# Tuning a minibinder against a DUF1484 family protein

The target, a DUF1484 family protein from Hyphomicrobiales: MHTQEFEDHLNSIDHSNGEIEDILDVLIVIRQEAEPEQSRALNGACVTLLYLARERLRNAGAKLDELRAAA

The starting design, a 91-residue minibinder: MKKEEKKKLIKKIRNIGADFLIAILLAQGKEEAEEIEKEAEKKFEELKDDEDVKEAKKKVKKVIESKIKNGEPSAEDMKELAEYLKELAKQ

Predicted complex (target, then binder):
């Protein structure tokens, strides 16, 4: 694996981790700040955020697998 | 503006911001997101001319526009909005 490709993979993983942290921070805030009348819509929004975070985690995992295969 | 009026305005801003964040997360497709954009514009127009209203509107708009353009809202934009609403609670 070329050095630039290796660095691009590391940067992609780092970016994915940053997005996961941002999504988790959003989850924390909306869970803390939600009003009672928002409860049902809140559940749906939280599930969407969890799917978005899991997608980023899977993308990072795939990049990490590529790096390991190249080592 | 009186302190009690500002507190009521802040509560409205936080409720509106949270409502639209939730709505954009639930929106399916560009047409629903564009409808949410129109509703957000209307809701913020109903509020007093205030710097916190302008800032909240800007952050909500960024989240909605990212959903319209990219199919999903930007994680960074959502965090900026969420943290802004949390900071307003400290006033």
């Amino acid at each position: 694996m070329h050095t630039q490709e290796f660095e691009d993979h590391l940067n992609s993983i780092d970016h994915s981790n940053g997005e996961i942290e941002d999504i988790l921070d959003v989850l924390i805030v909306i869970r803390q700040e939600a009003e009672p009348e928002q409860s049902r819509a809140l559940n749906g929004a939280c599930v969407t955020l969890l799917y978005l975070a899991r997608e980023r985690l899977r993308n990072a995992g795939a990049k990490l697998d590529e790096l390991r295969a190249a080592a | 503006m009186k302190k009690e009026e500002k507190k009521k305005l802040i509560k409205k801003i936080r409720n509106i911001g949270a409502d639209f964040l939730i709505a954009i997360l639930l929106a399916q497709g560009k047409e629903e997101a564009e409808e949410i954009e129109k509703e957000a514009e209307k809701k913020f127009e109903e509020l007093k001319d205030d710097e916190d209203v302008k800032e909240a509107k800007k952050k909500v708009k960024k989240v909605i526009e990212s959903k319209i353009k990219n199919g999903e809202p930007s994680a960074e934009d959502m965090k900026e909005l969420a943290e802004y609403l949390k900071e307003l609670a400290k006033q």

The site was largely helical, with a nonpolar core including target I23, V26, I30, A41, A45 and L49, bordered by charged residues such as D22, D25, E33 and R56. The binder met it with helices 1 and 4 and a loop. Every structure and outcome here came from computation, not from measurement. Each step edited the binder and was compared with the best design so far.

## Across both contact helices

The first step was I10V/N15K/A75P. Binder I10 had no lasting target contact, N15 grazed target E35, and A75 rested against target E19 and I23. The variant ranked far lower, with no reliable placement on the target, and no single edit could be blamed.

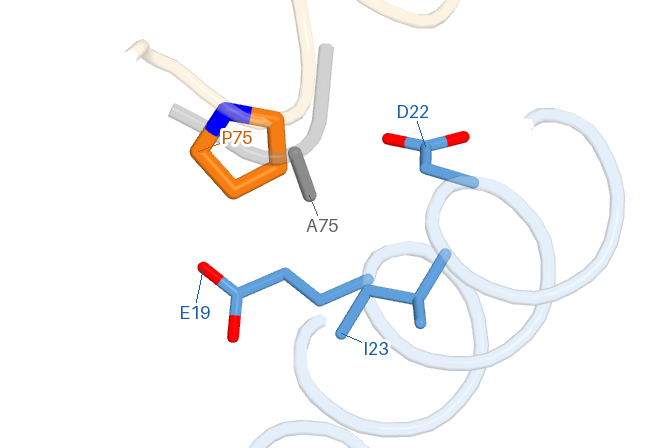
A75P near target E19, D22 and I23, with the old side chain in gray, the new one in orange and target residues in blue. The close-ups each come from a single predicted structure, whose polar contacts are dashed; the text follows the consensus of the predictions, so the two can differ.

Next came D19Y/L25A/A82L. Binder D19 hydrogen-bonded to target Q38, L25 covered target A45, T48 and L49, and A82 met target V26 and V29. This design was predicted to bind much worse, and its pose was uncertain. A lost hydrogen bond, a cavity or crowding could each have contributed.

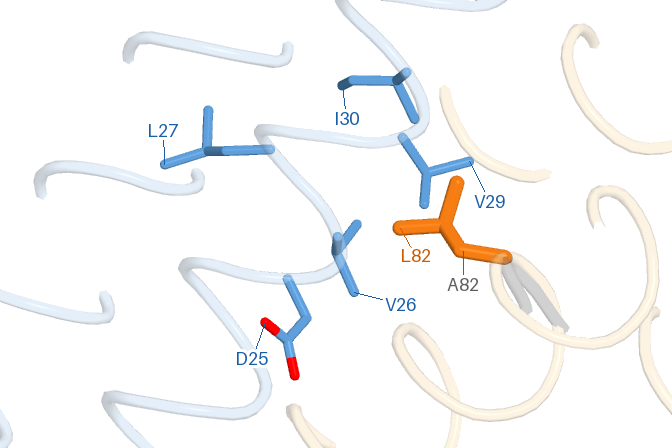
A82L laid onto the earlier pose, near target V26, V29 and I30.

In A18R/I22T/K86S, binder A18 had no steady partner, I22 lay against target A41 and A45, and K86 skimmed target V29, Q32 and E33. The result was expected to be a far weaker binder. No clear pose emerged, though added bulk and polarity near a nonpolar surface were possible causes.

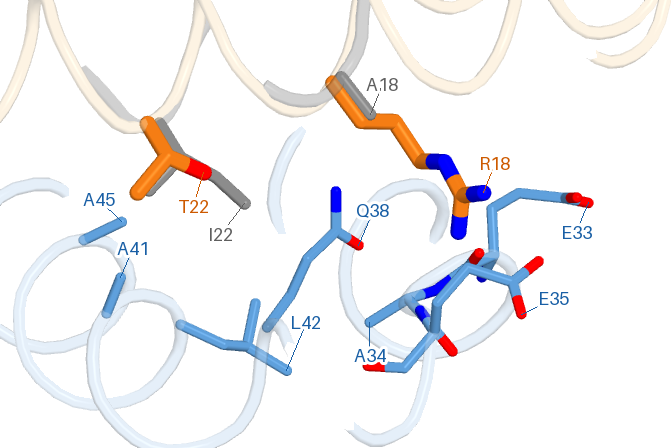
I22T and A18R overlaid on the earlier pose, near target A34, Q38, A41 and A45.

## Along helix 1

L26K replaced a leucine lying against target A41 and G44. It ranked far lower and left the binding mode unresolved. Those small residues probably offered nothing to compensate a long, charged side chain.

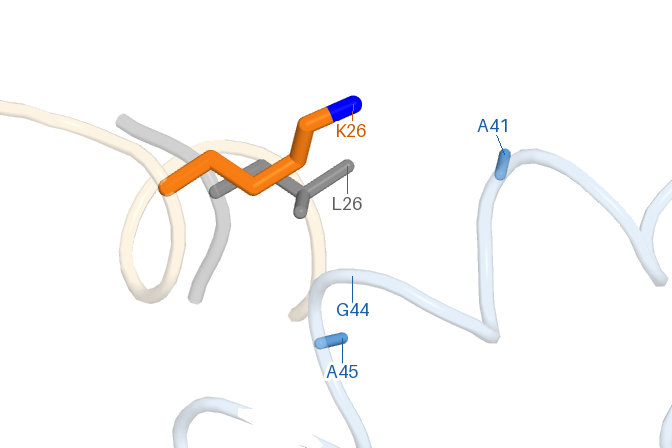
L26K beside target A41, G44 and A45.

N15Q lengthened an amide that only brushed target E35. This was predicted to be very harmful, and the binder could not be placed with confidence. So faint a contact did not explain the drop.

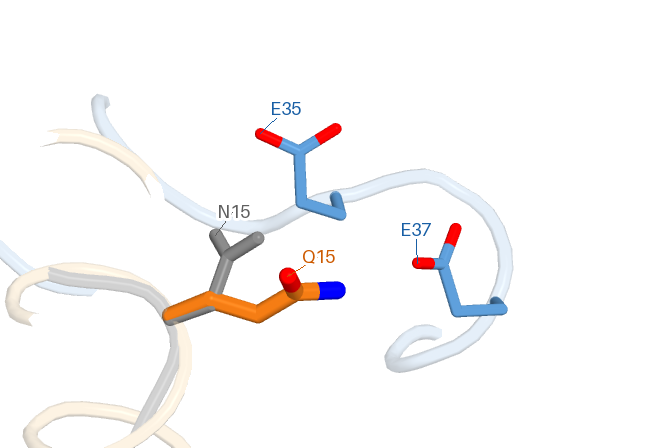
N15Q laid onto the earlier pose, beside target E35 and E37.

L21F put a ring where leucine nestled against target I30. Predicted binding was much worse, again without a dependable pose. Perhaps the space suited leucine but could not take a larger, stiffer group.

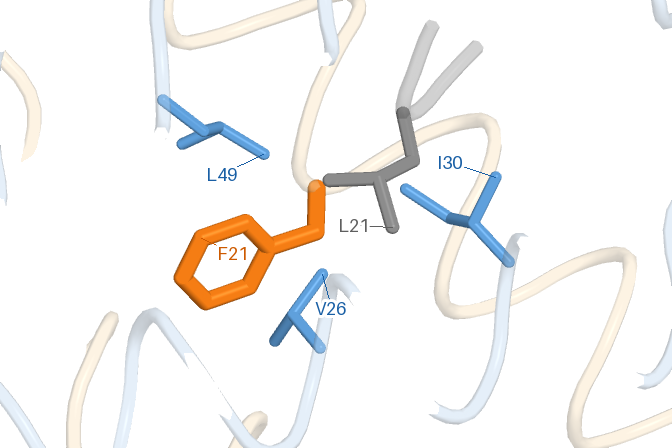
L21F with target V26, I30 and L49.

## The start of helix 4

A75P was then tried alone, at the alanine facing target E19 and I23. It ranked far higher and became the best design so far. Proline kept the same partners, while binder E72 gained contact with target L52 and binder D19 lost its hydrogen bond to target Q38. Proline often suits the first turn of a helix, so it may have steadied this end and the adjoining loop. In hindsight, the first step's drop seemed to involve the accompanying edits.

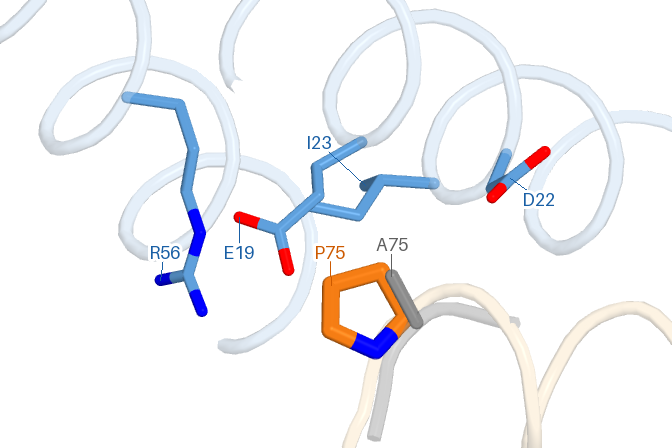
A75P with target E19, D22, I23 and R56.

## Helix 1 and the acidic borders

R14F removed an arginine that formed a salt bridge with target E33. The variant was expected to be a much weaker binder and had no trustworthy pose. Phenylalanine could not pair with the acid, which suggested that the bridge mattered.

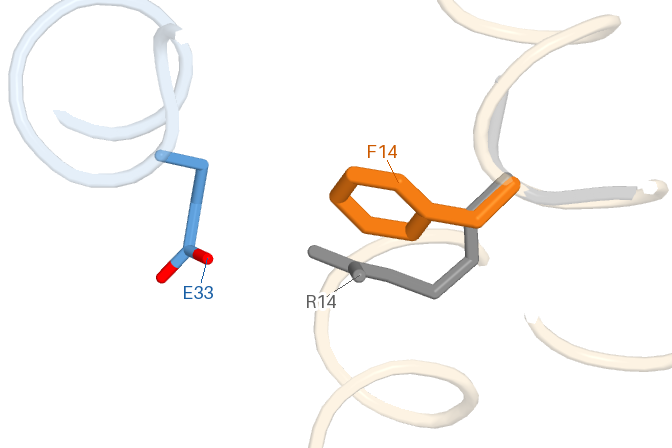
R14F overlaid on the earlier pose, opposite target E33.

A18I enlarged an alanine that by now lightly touched target Q38. It was predicted to bind better and was carried forward. Isoleucine reached target A34, and binder D19 regained its hydrogen bond to target Q38. The larger nonpolar group plausibly filled a gap beside the target's loop.

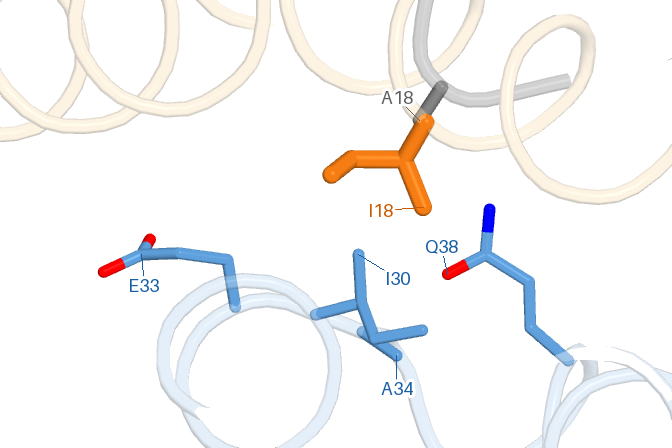
A18I among target I30, E33, A34 and Q38.

Then came N15K/L26N/E76K. Binder N15 had glancing contacts with target E35 and Q38, L26 sat against target A41 and G44, and E76 just reached target D22. The combination ranked higher, and all three edits were kept. N26 hydrogen-bonded to the backbone of target A41 and A45 while staying against G44. Binder K15 and K76 merely grazed target E35 and D22, respectively. Either the hydrogen bonds or positive charge near those acids might have helped, but this step could not separate them.

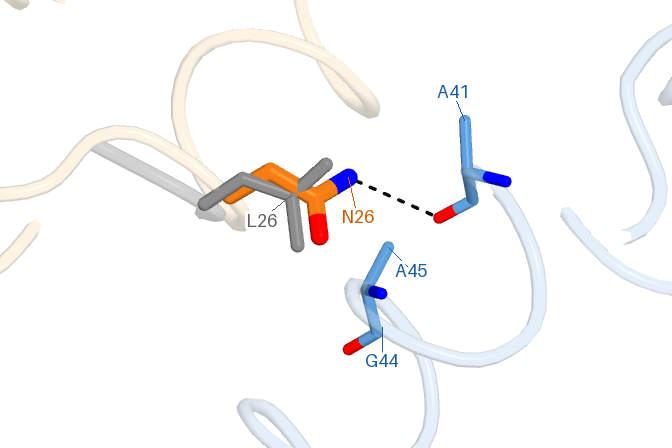
L26N beside target A41, G44 and A45.

## The nonpolar core and its edges

L25F changed the leucine that covered target A45, T48 and L49 and made a backbone hydrogen bond to T48. The edit was predicted to be very harmful. The ring kept those contacts and added target V26 and L52, but binder M78 lost V26 and binder E72 lost L52. It apparently took surface from its own neighbours, so extra contacts at one position did not mean a better interface.

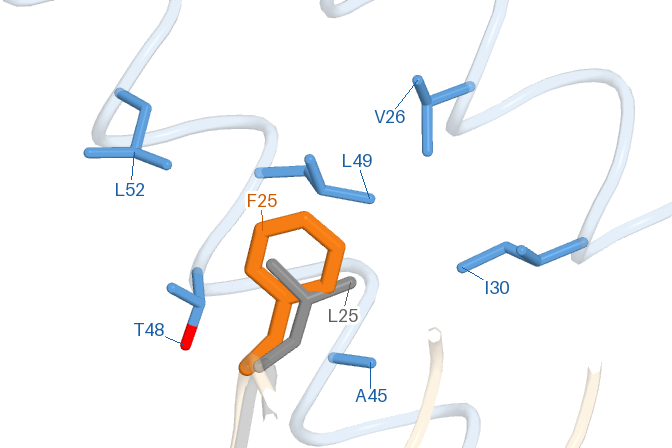
L25F among target V26, A45, T48, L49 and L52.

On helix 4, K79I replaced a lysine that lay along target D22 and D25 and formed salt bridges with them. It ranked lower. Isoleucine still touched the acids and reached target V26, which binder A82 no longer contacted. Leaving the acids without a polar partner was a likely cost.

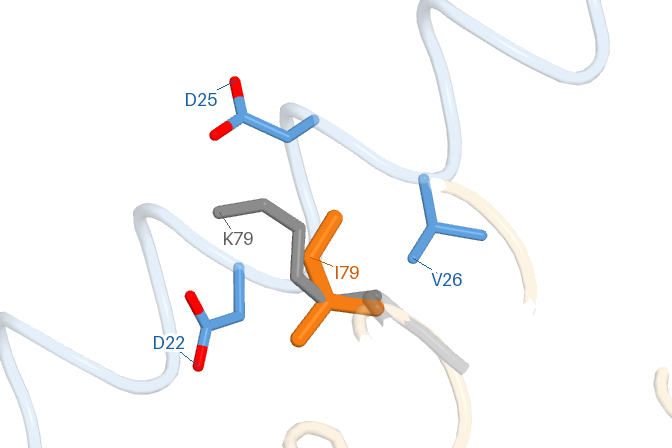
K79I opposite target D22, D25 and V26.

Back on helix 1, I22A trimmed the side chain resting on target A41 and A45. Predicted binding was about the same, and the edit was not kept. Alanine retained A41, while binder L21 and M78 lost target I30 and V26, respectively. Gains elsewhere may have compensated: binder K15 met target E37 and made a backbone hydrogen bond to target Q38, which binder I18 also reached.

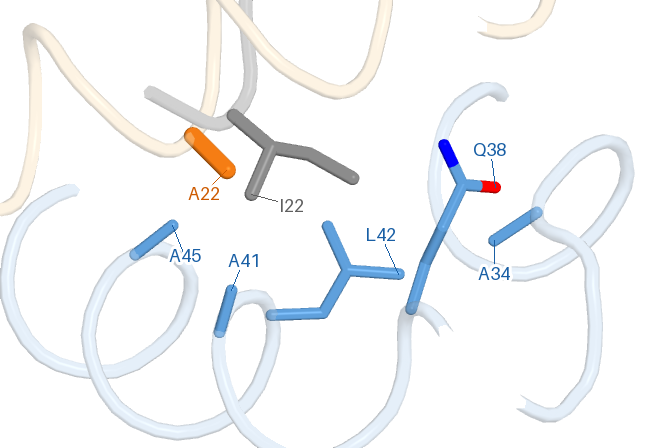
I22A near target Q38, A41, L42 and A45.

N26L restored leucine where asparagine touched target G44 and hydrogen-bonded to the backbone of A41 and A45. It was predicted to be harmless but no improvement, so N26 stayed. Leucine lay against target A41 and G44, and binder I18 regained target A34. Meanwhile, binder L25 lost its hydrogen bond to target T48, and binder E72 lost target L52. The tie suggested that the earlier gain from N15K/L26N/E76K owed more to one or both lysines than to asparagine.

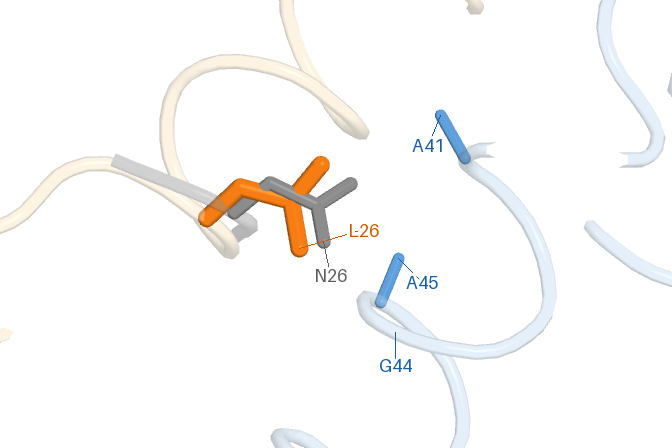
N26L beside target A41, G44 and A45.

## The charged rim

K15V replaced the helix 1 lysine at the fringe of target E35. The design was predicted to bind far worse. Valine only skimmed target Q38, and the binder's pose shifted. Lost attraction to the acidic loop might have contributed, although that would not explain why glutamine had fared so much worse than asparagine here.

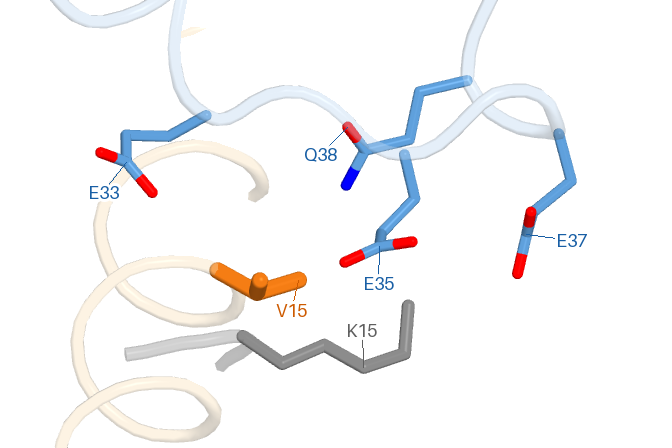
K15V near target E33, E35, E37 and Q38.

K79H exchanged the helix 4 lysine that bridged target D22 and D25. It ranked about level, and lysine was retained. Histidine stayed against both acids and hydrogen-bonded to D25. Set beside K79I, this suggested that a polar interaction could stand in for the salt bridges.

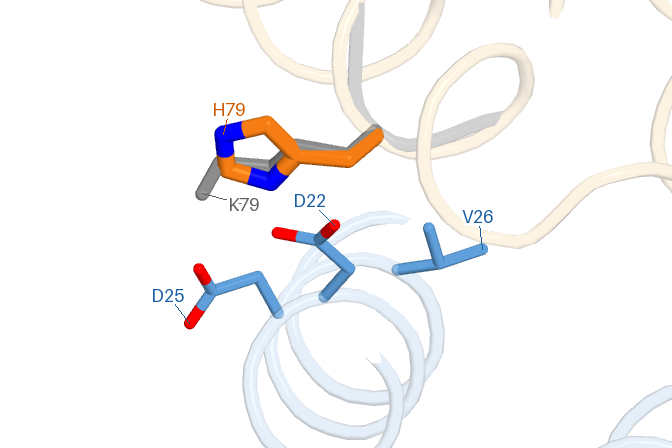
K79H opposite target D22, D25 and V26.

## The whole interface

The best design overall carried N15K/A18I/L26N/A75P/E76K. It ranked far higher than the start, and its interface was predicted with confidence.

Its sequence: MKKEEKKKLIKKIRKIGIDFLIAILNAQGKEEAEEIEKEAEKKFEELKDDEDVKEAKKKVKKVIESKIKNGEPSPKDMKELAEYLKELAKQ

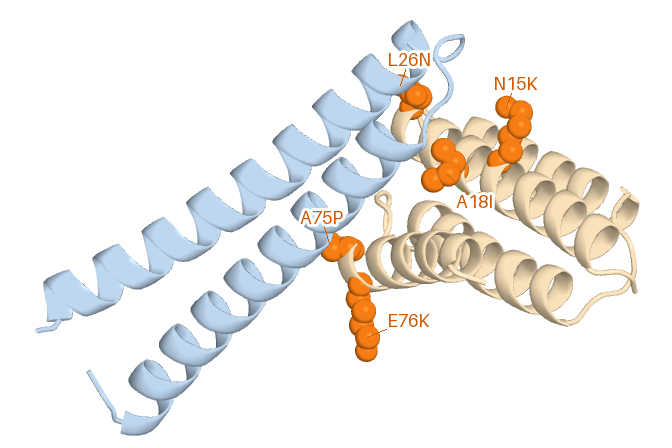
The final complex, with the target in pale blue, the binder in pale orange and side chains that differ from the start as orange spheres.

So what did this target want? In the core, the predictions favored nonpolar side chains of moderate size: binder L21 against target I30, L25 over target A45, T48 and L49, and I18 beside target E33 and A34. Binder M78 and A82 completed that surface around target V26, and proline at binder position 75 gave the largest predicted gain.

Around the rim, they favored polar partners: binder R14 for target E33, lysine or histidine at 79 for target D22 and D25, and the lysines at 15 and 76, introduced together. The best design also paired binder D19 with target Q38 and binder E72 with target R56. Binder position 22 accepted isoleucine or alanine, and 26 accepted leucine or asparagine. The predictions argued against phenylalanine at 14, 21 or 25, lysine at 26, isoleucine at 79, and glutamine or valine at 15.